Student: The target is rat prolactin-3C1: TPYDQMSNEELYDNLLSCSHRTHVVARKMYKILDLNVAERRCFKNKRNNTCHTTSTHTAKTNEDLLKVIISVSNAWIYPLKMLIPAVLTHLGSYDGMMARAIELNYGNQKILEGAKFLLSRIQPGIEENDYPVWSSLKELRSSNKSIHLFAFCKFFYCLRKDTKKIKDYLQILRPNIIKNKW

The starting minibinder is: MRYPMTDDDKADMRAYLLMAAREYGISRATVDQLHREIVEDYRHDVELDRAHGPNDFDSDDDD

Backbone model:
């Protein structure tokens, strides 16, 4: 793979860059929904939103941080694939939405691929964590506008949070990767 | 984001788009348009990041 010739620092820099870009795009998608969805904000008077990944992980070691990154990224693979047809059907009139949805899929796949490779290099044979399943994906397909717009709001709110979590966890790992200490 | 996309990055993205286009029935012309949009959006964001400094794009005050 292209990773075989990269140092740990090069792999890390690539992974951090991908995570940063993916988070930026997720933020833009959320802002579009929140600012342009009819006359209402995504979460007027809502106090708490539960995301399929929120309750799962306390990371205590560097390998745990990578396992959490992989678990969260895995949890988004299927939802991001389902996002494409939902955006095409319901959000196609909003400028740049399709390009951004595709870029989110690409970015998450690159994060997952890079994180798995880095983990396998520093701890060969380690088992990956299970990952949660997103329970509200069917609502993205709803013909009811209020239902599918709220589903998009929740989707991108959670994606923004999770992509930030991935980026933040990579930043915590930086000193150990740079100093080659695990 | 401090680094623009390399030519290798752009090619990798285009290859991804071609694979995705087969899955979703997207024309070659649409692939080309999406590729240009993604690359230009990335370049624009790099320019904004360099112009604003490190604390504008990474700020998340909705939490």
């Amino acid at each position: 793979t292209p990773y075989d010739q990269m140092s740990n620092e090069e792999l890390y820099d690539n992974l951090l860059s991908c995570s940063h870009r993916t988070h930026v795009v997720a933020r833009k998608m959320y802002k579009i929904l929140d600012l342009n969805v009819a006359e209402r904000r995504c979460f007027k008077n809502k106090r708490n939103n539960t995301c399929h990944t929120t309750s799962t992980h306390t990371a205590k070691t560097n390998e745990d941080l990578l396992k959490v990154i992989i678990s969260v990224s895995n949890a988004w693979i299927y939802p991001l694939k389902m996002l494409i047809p939902a955006v095409l059907t319901h959000l196609g009139s909003y400028d740049g939405m399709m390009a951004r949805a595709i870029e989110l899929n690409y970015g998450n796949q690159k994060i997952l691929e890079g994180a798995k490779f880095l983990l396998s290099r520093i701890q060969p044979g380690i088992e990956e964590n299970d990952y949660p399943v997103w329970s509200s994906l069917k609502e993205l397909r709803s013909s009811n506008k209020s239902i599918h717009l709220f589903a998009f709001c929740k989707f991108f709110y959670c994606l923004r949070k999770d992509t930030k979590k991935i980026k933040d966890y990579l930043q915590i790992l930086r000193p150990n990767i740079i100093k080659n200490k695990w | 984001m401090r680094y623009p996309m390399t030519d290798d990055d752009k090619a990798d993205m285009r290859a991804y788009l071609l694979m995705a286009a087969r899955e979703y029935g997207i024309s070659r012309a649409t692939v080309d348009q999406l590729h240009r949009e993604i690359v230009e959006d990335y370049r624009h964001d790099v320019e904004l990041d360099r112009a604003h400094g490190p604390n504008d794009f990474d700020s998340d005050d909705d939490d």

Where do they meet?

Tutor: The binder's first helix lies against target I102 and Y106. Its second covers target M98 and A99 and offers acidic side chains to target R21, K28 and R100. Its acidic tail reaches target R27 and R160. All structures and binding changes here are computed predictions, not measurements.

Student: How does the first step, R2L, D12E, Y42R and D61N, fare against the start?

Tutor: It is predicted to fare better and becomes the baseline. In the opening loop, L2 rests on target H20 and V24, where arginine had no lasting contact. R42 adds a salt bridge to target E103, despite neighboring target R21. E12 keeps aspartate's partners, and position 61 stays free. No single change can take the credit.

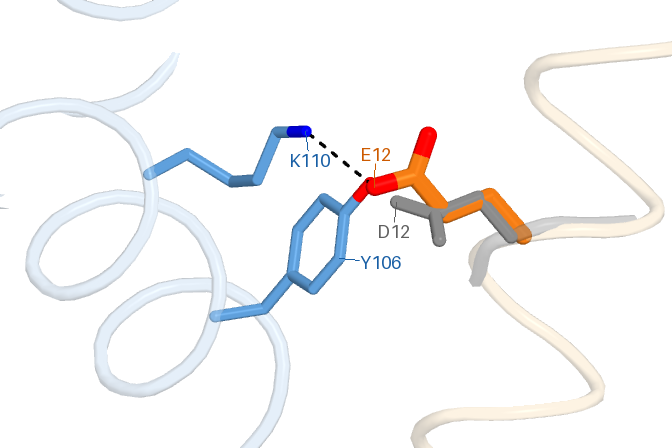
D12E beside target Y106 and K110, with the old side chain gray, the new orange and target residues blue. Throughout, dashed lines are the polar contacts of just the one model drawn; the description keeps to bonds found in a majority of the models.

Student: Is D41Q with D45Y and D56W worth pursuing?

Tutor: No, predicted binding is slightly worse. Both second-helix aspartates lose their salt bridges. Q41 leans on target R100, Y45 and W56 meet target V24 and K28, and the binder shifts. The packing may not repay the lost charge pairing.

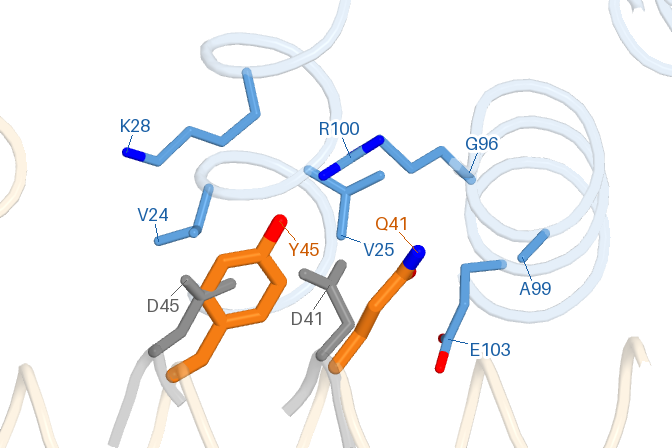
D45Y and D41Q with target V24, K28 and R100.

Student: My colleague thinks L34Y with D60A binds more poorly. Is that true?

Tutor: No, it is modelled to bind slightly more strongly, and both changes stay. Y34 keeps leucine's contacts with target M98 and A99 and also reaches I102, plausibly covering more hydrophobic surface. A60 gives up the aspartate's contacts with target H23, R27 and K164.

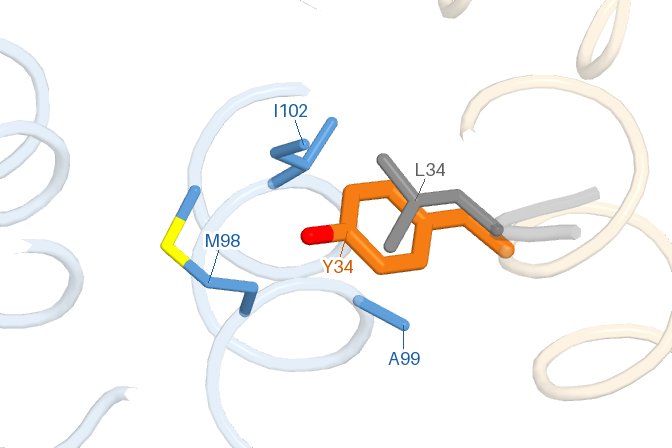
L34Y with target M98, A99 and I102.

Student: Which direction does binding move with M13Y and D41Q?

Tutor: Sharply downward, in the prediction. Y13, in the first helix, touches target E103 as well as Y106, while binder I38 loses E103. Q41 trades salt bridges with target R21, K28 and R100 for packing against R100. Crowding, lost charge or both could be responsible.

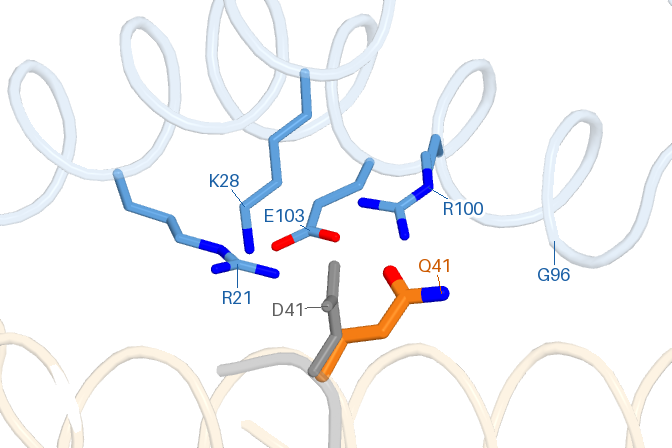
D41Q with target R21, K28 and R100.

Student: How do Y3R and Y34L fare against the baseline?

Tutor: About equally, as computed. R3 keeps tyrosine's contact with target S17 and adds hydrogen bonds to it and N14, while L34 loses target I102. The binder shifts, and gains may offset losses.

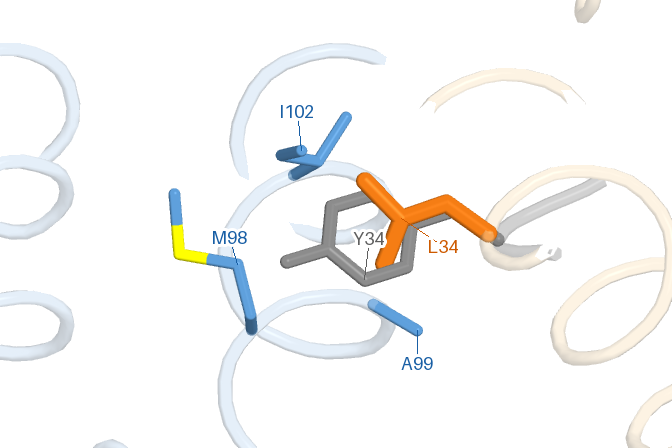
Y34L with target M98, A99 and I102.

Student: Is Y3R, R14Y, Y16H and Y34L a combination to pursue?

Tutor: No, expected binding is slightly worse. Y16 spans target I102, N105, Y106 and Q109, whereas the smaller H16 keeps only Y106. R3 still meets target S17, L34 again loses I102, and position 14 has no stable partner. Reduced coverage at 16 seems the likeliest cause.

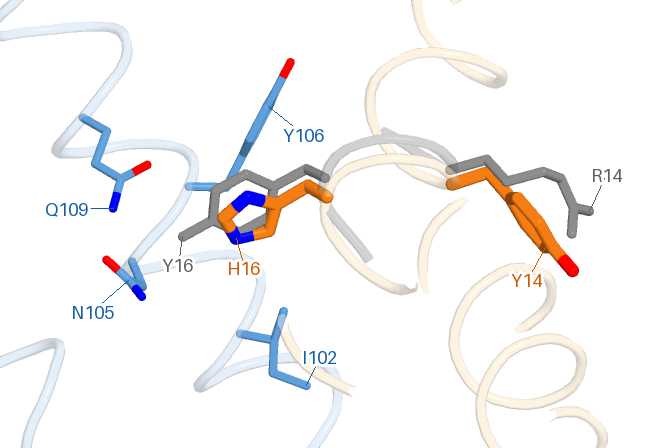
Y16H and R14Y with target I102, N105, Y106 and Q109.

Student: Do Y34L, D56Y and A60D weaken binding, as my colleague suspects?

Tutor: No, predicted binding is comparable. L34 lets go of target I102, Y56 grazes target R27, and D60 gains salt bridges to target R27 and R160. Any advantage of Y34 therefore looks small.

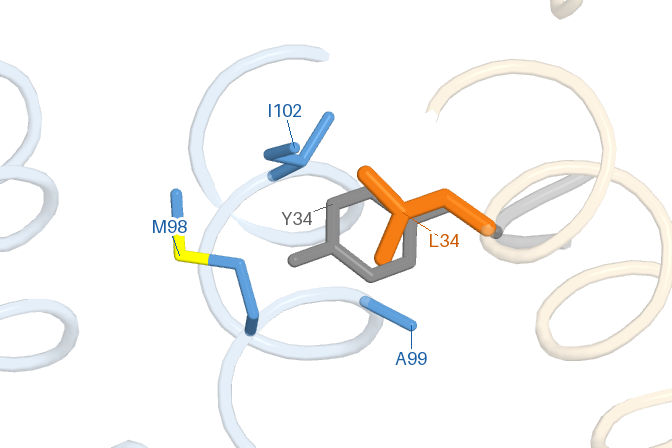
Y34L with target M98, A99 and I102.

Student: Which way does binding go with D56Y alone?

Tutor: Nowhere; the prediction stays flat, so the baseline stands. This tail aspartate has no regular partner, and tyrosine only brushes target R27.

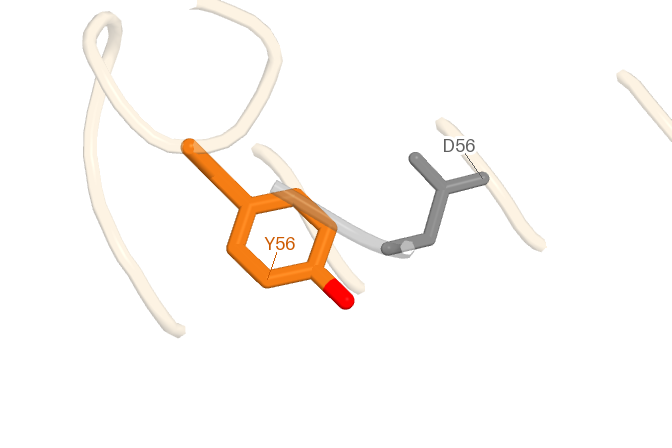
D56Y, with the old binder laid onto the new pose.

Student: How does L2T with F57Q compare?

Tutor: It is predicted to fare about equally. The smaller T2 loosens contact with target H20 and R21, and Q57 loses phenylalanine's contact with target K31. A new salt bridge from binder D56 to target R27 may compensate.

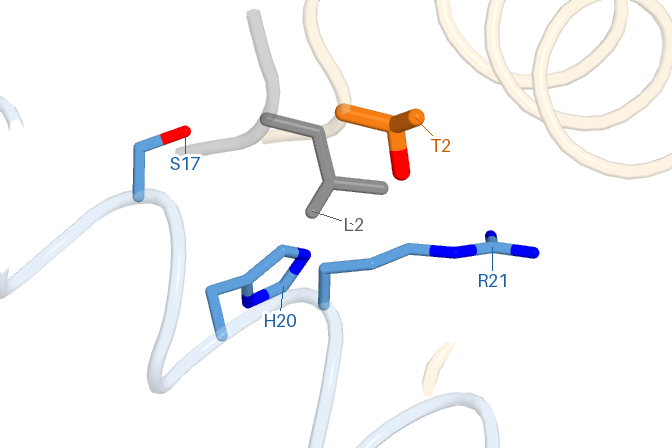
L2T with target S17, H20 and R21.

Student: Are Y3K, R28L and D49E worth pursuing?

Tutor: Yes, modelled binding is slightly better, making this the baseline. E49, in the second helix, hydrogen bonds to target H20, which the shorter aspartate hardly reached. K3 largely withdraws from target S17, and binder position 28 remains unengaged. The longer reach at 49 is a plausible explanation, though it is not isolated.

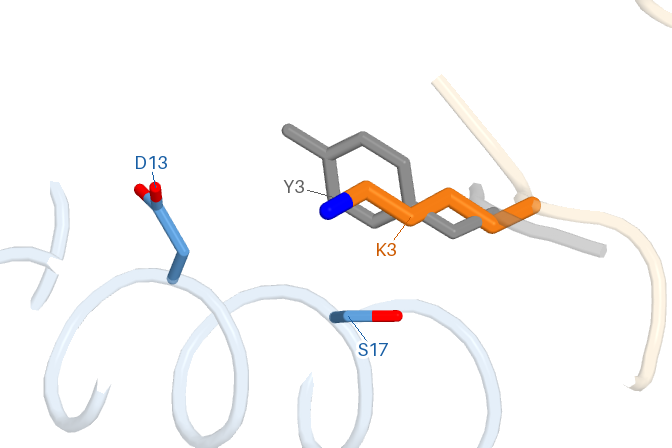
Y3K with target D13 and S17.

Student: My colleague expects D56Y to bind more poorly than this baseline. Does it?

Tutor: No, predicted binding is slightly stronger, and the change is kept. The position merely swaps a glancing contact with target K164 for one with R27. The benefit may come from the tail resettling, as binder D58 pairs with target K164 and binder S59 meets target H23 and R27.

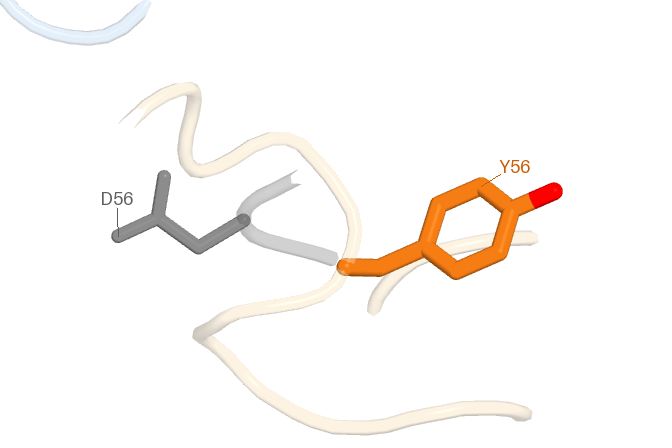
D56Y, with the old binder laid onto the new pose.

Student: Where do D58N and A60W move binding?

Tutor: Nowhere, as modelled. N58 exchanges the salt bridge with target K164 for hydrogen bonds to target R27 and K167. W60 lies against target R27 and K31, where alanine did little, but binder S59 loses target H23 and R27. It looks like an even trade.

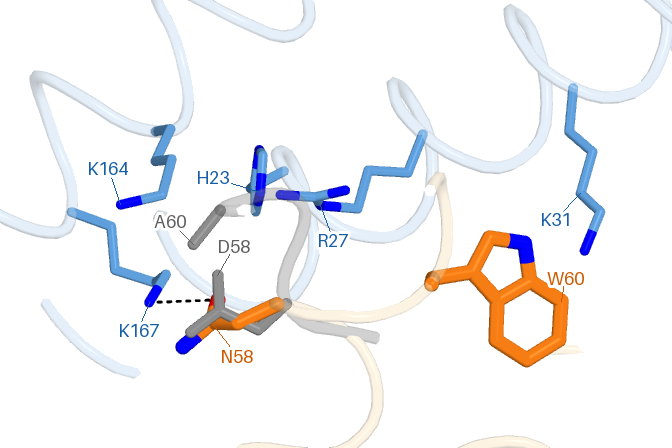
D58N and A60W with target R27, K31, K164 and K167.

Student: How do E12D, Y24F, D41N and S59D fare?

Tutor: Slightly worse, by prediction. N41 forfeits aspartate's salt bridges. F24, in the first helix, sits against target K81, I84 and P85 but lacks the hydroxyl that bonded to K81's backbone. D12 retains glutamate's contacts, and D59 adds salt bridges to target R27 and R160, apparently too little to compensate.

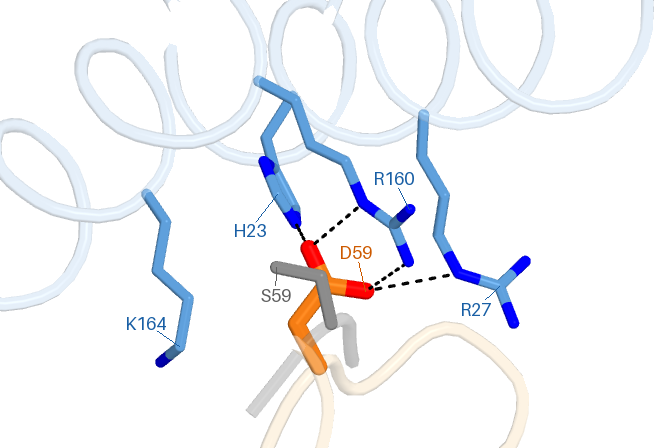
S59D with target H23, R27, R160 and K164.

Student: Is S59W worth pursuing?

Tutor: Not for binding, which is predicted to be unchanged. Tryptophan loses serine's hydrogen bond to target H23 and only skims R27. New backbone hydrogen bonds from binder D58 and A60 may make up the difference.

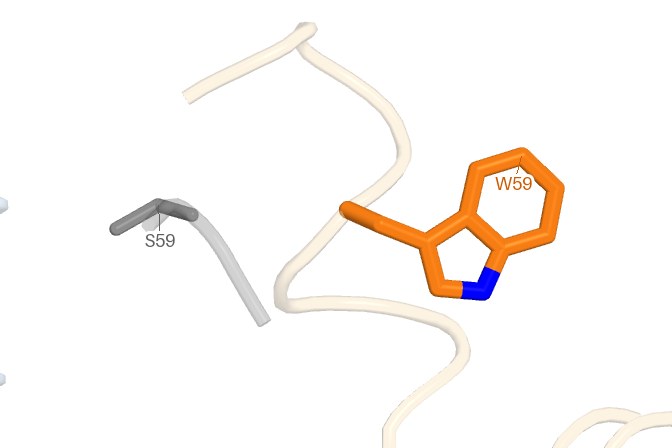
S59W, with the old binder laid onto the new pose.

Student: Does E12A with Y16F bind more poorly, as my colleague thinks?

Tutor: No, computed binding is comparable. F16 preserves tyrosine's packing without the hydrogen bond to target Q109, suggesting the ring matters most. A12 loses a hydrogen bond to target Y106 and a salt bridge to K110; the contacts don't explain why that is tolerated.

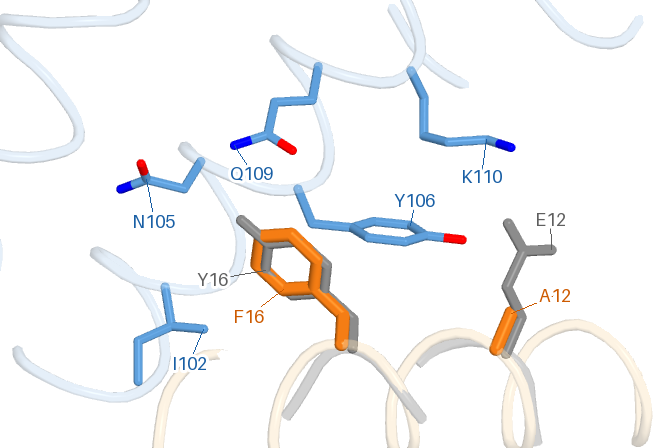
Y16F and E12A with target I102, Y106, Q109 and K110.

Student: Which direction does binding take with D41W?

Tutor: It stays flat in the prediction. The salt bridges disappear, but tryptophan spreads over target G96, A99 and R100. Broad packing can apparently replace charge here, which the smaller amides may be unable to do.

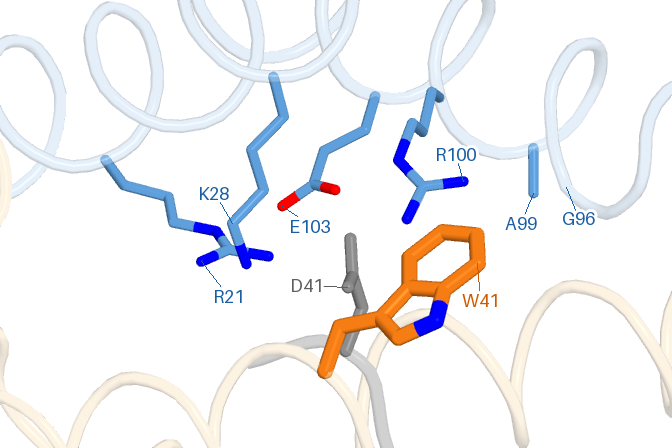
D41W with target R21, K28, G96, A99 and R100.

Student: How do A15E, Y16F, D45S and A60D fare?

Tutor: About equally, as predicted. Position 15 stays free, and F16 packs like tyrosine. S45 replaces salt bridges to target R21 and K28 with hydrogen bonds, while D60 gains bridges to target R27 and K31, perhaps balancing the loss.

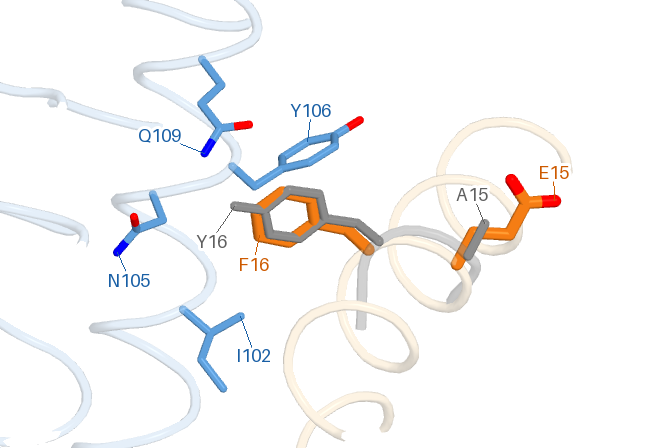
Y16F and A15E with target I102, N105, Y106 and Q109.

Student: Which design ranks highest overall?

Tutor: The baseline from step eleven, predicted to bind far better than the start, with a confidently modelled interface. It carries R2L, Y3K, D12E, R28L, L34Y, Y42R, D49E, D56Y, D60A and D61N: MLKPMTDDDKAEMRAYLLMAAREYGISLATVDQYHREIVEDRRHDVELERAHGPNYFDSANDD

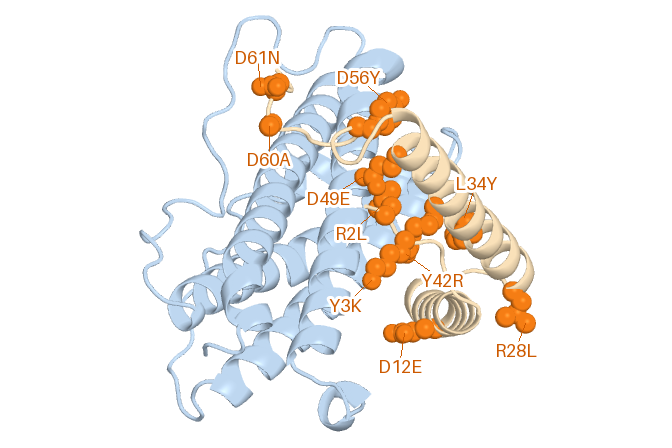
The final complex, with the target pale blue, the binder pale orange and side chains that differ from the start as orange spheres.

Student: What does this target want from a binder?

Tutor: The predictions favor a nonpolar face over target M98, A99, I102 and Y106, built from binder M13, L17, I38, tyrosine or phenylalanine at 16, and tyrosine or leucine at 34. Near target R21, K28 and R100, they favor aspartate at binder 41 and 45, though tryptophan at 41 or serine at 45 can serve. Binder L2, R42 and E49 accompany predicted gains, always alongside other changes. Position 12 and the tail are tolerant, and Y56 helps only in one background.

The predictions argue against small neutral amides at 41, and suggest caution with Y16H, M13Y, Y24F, D45Y and D56W, although each appears only in combination.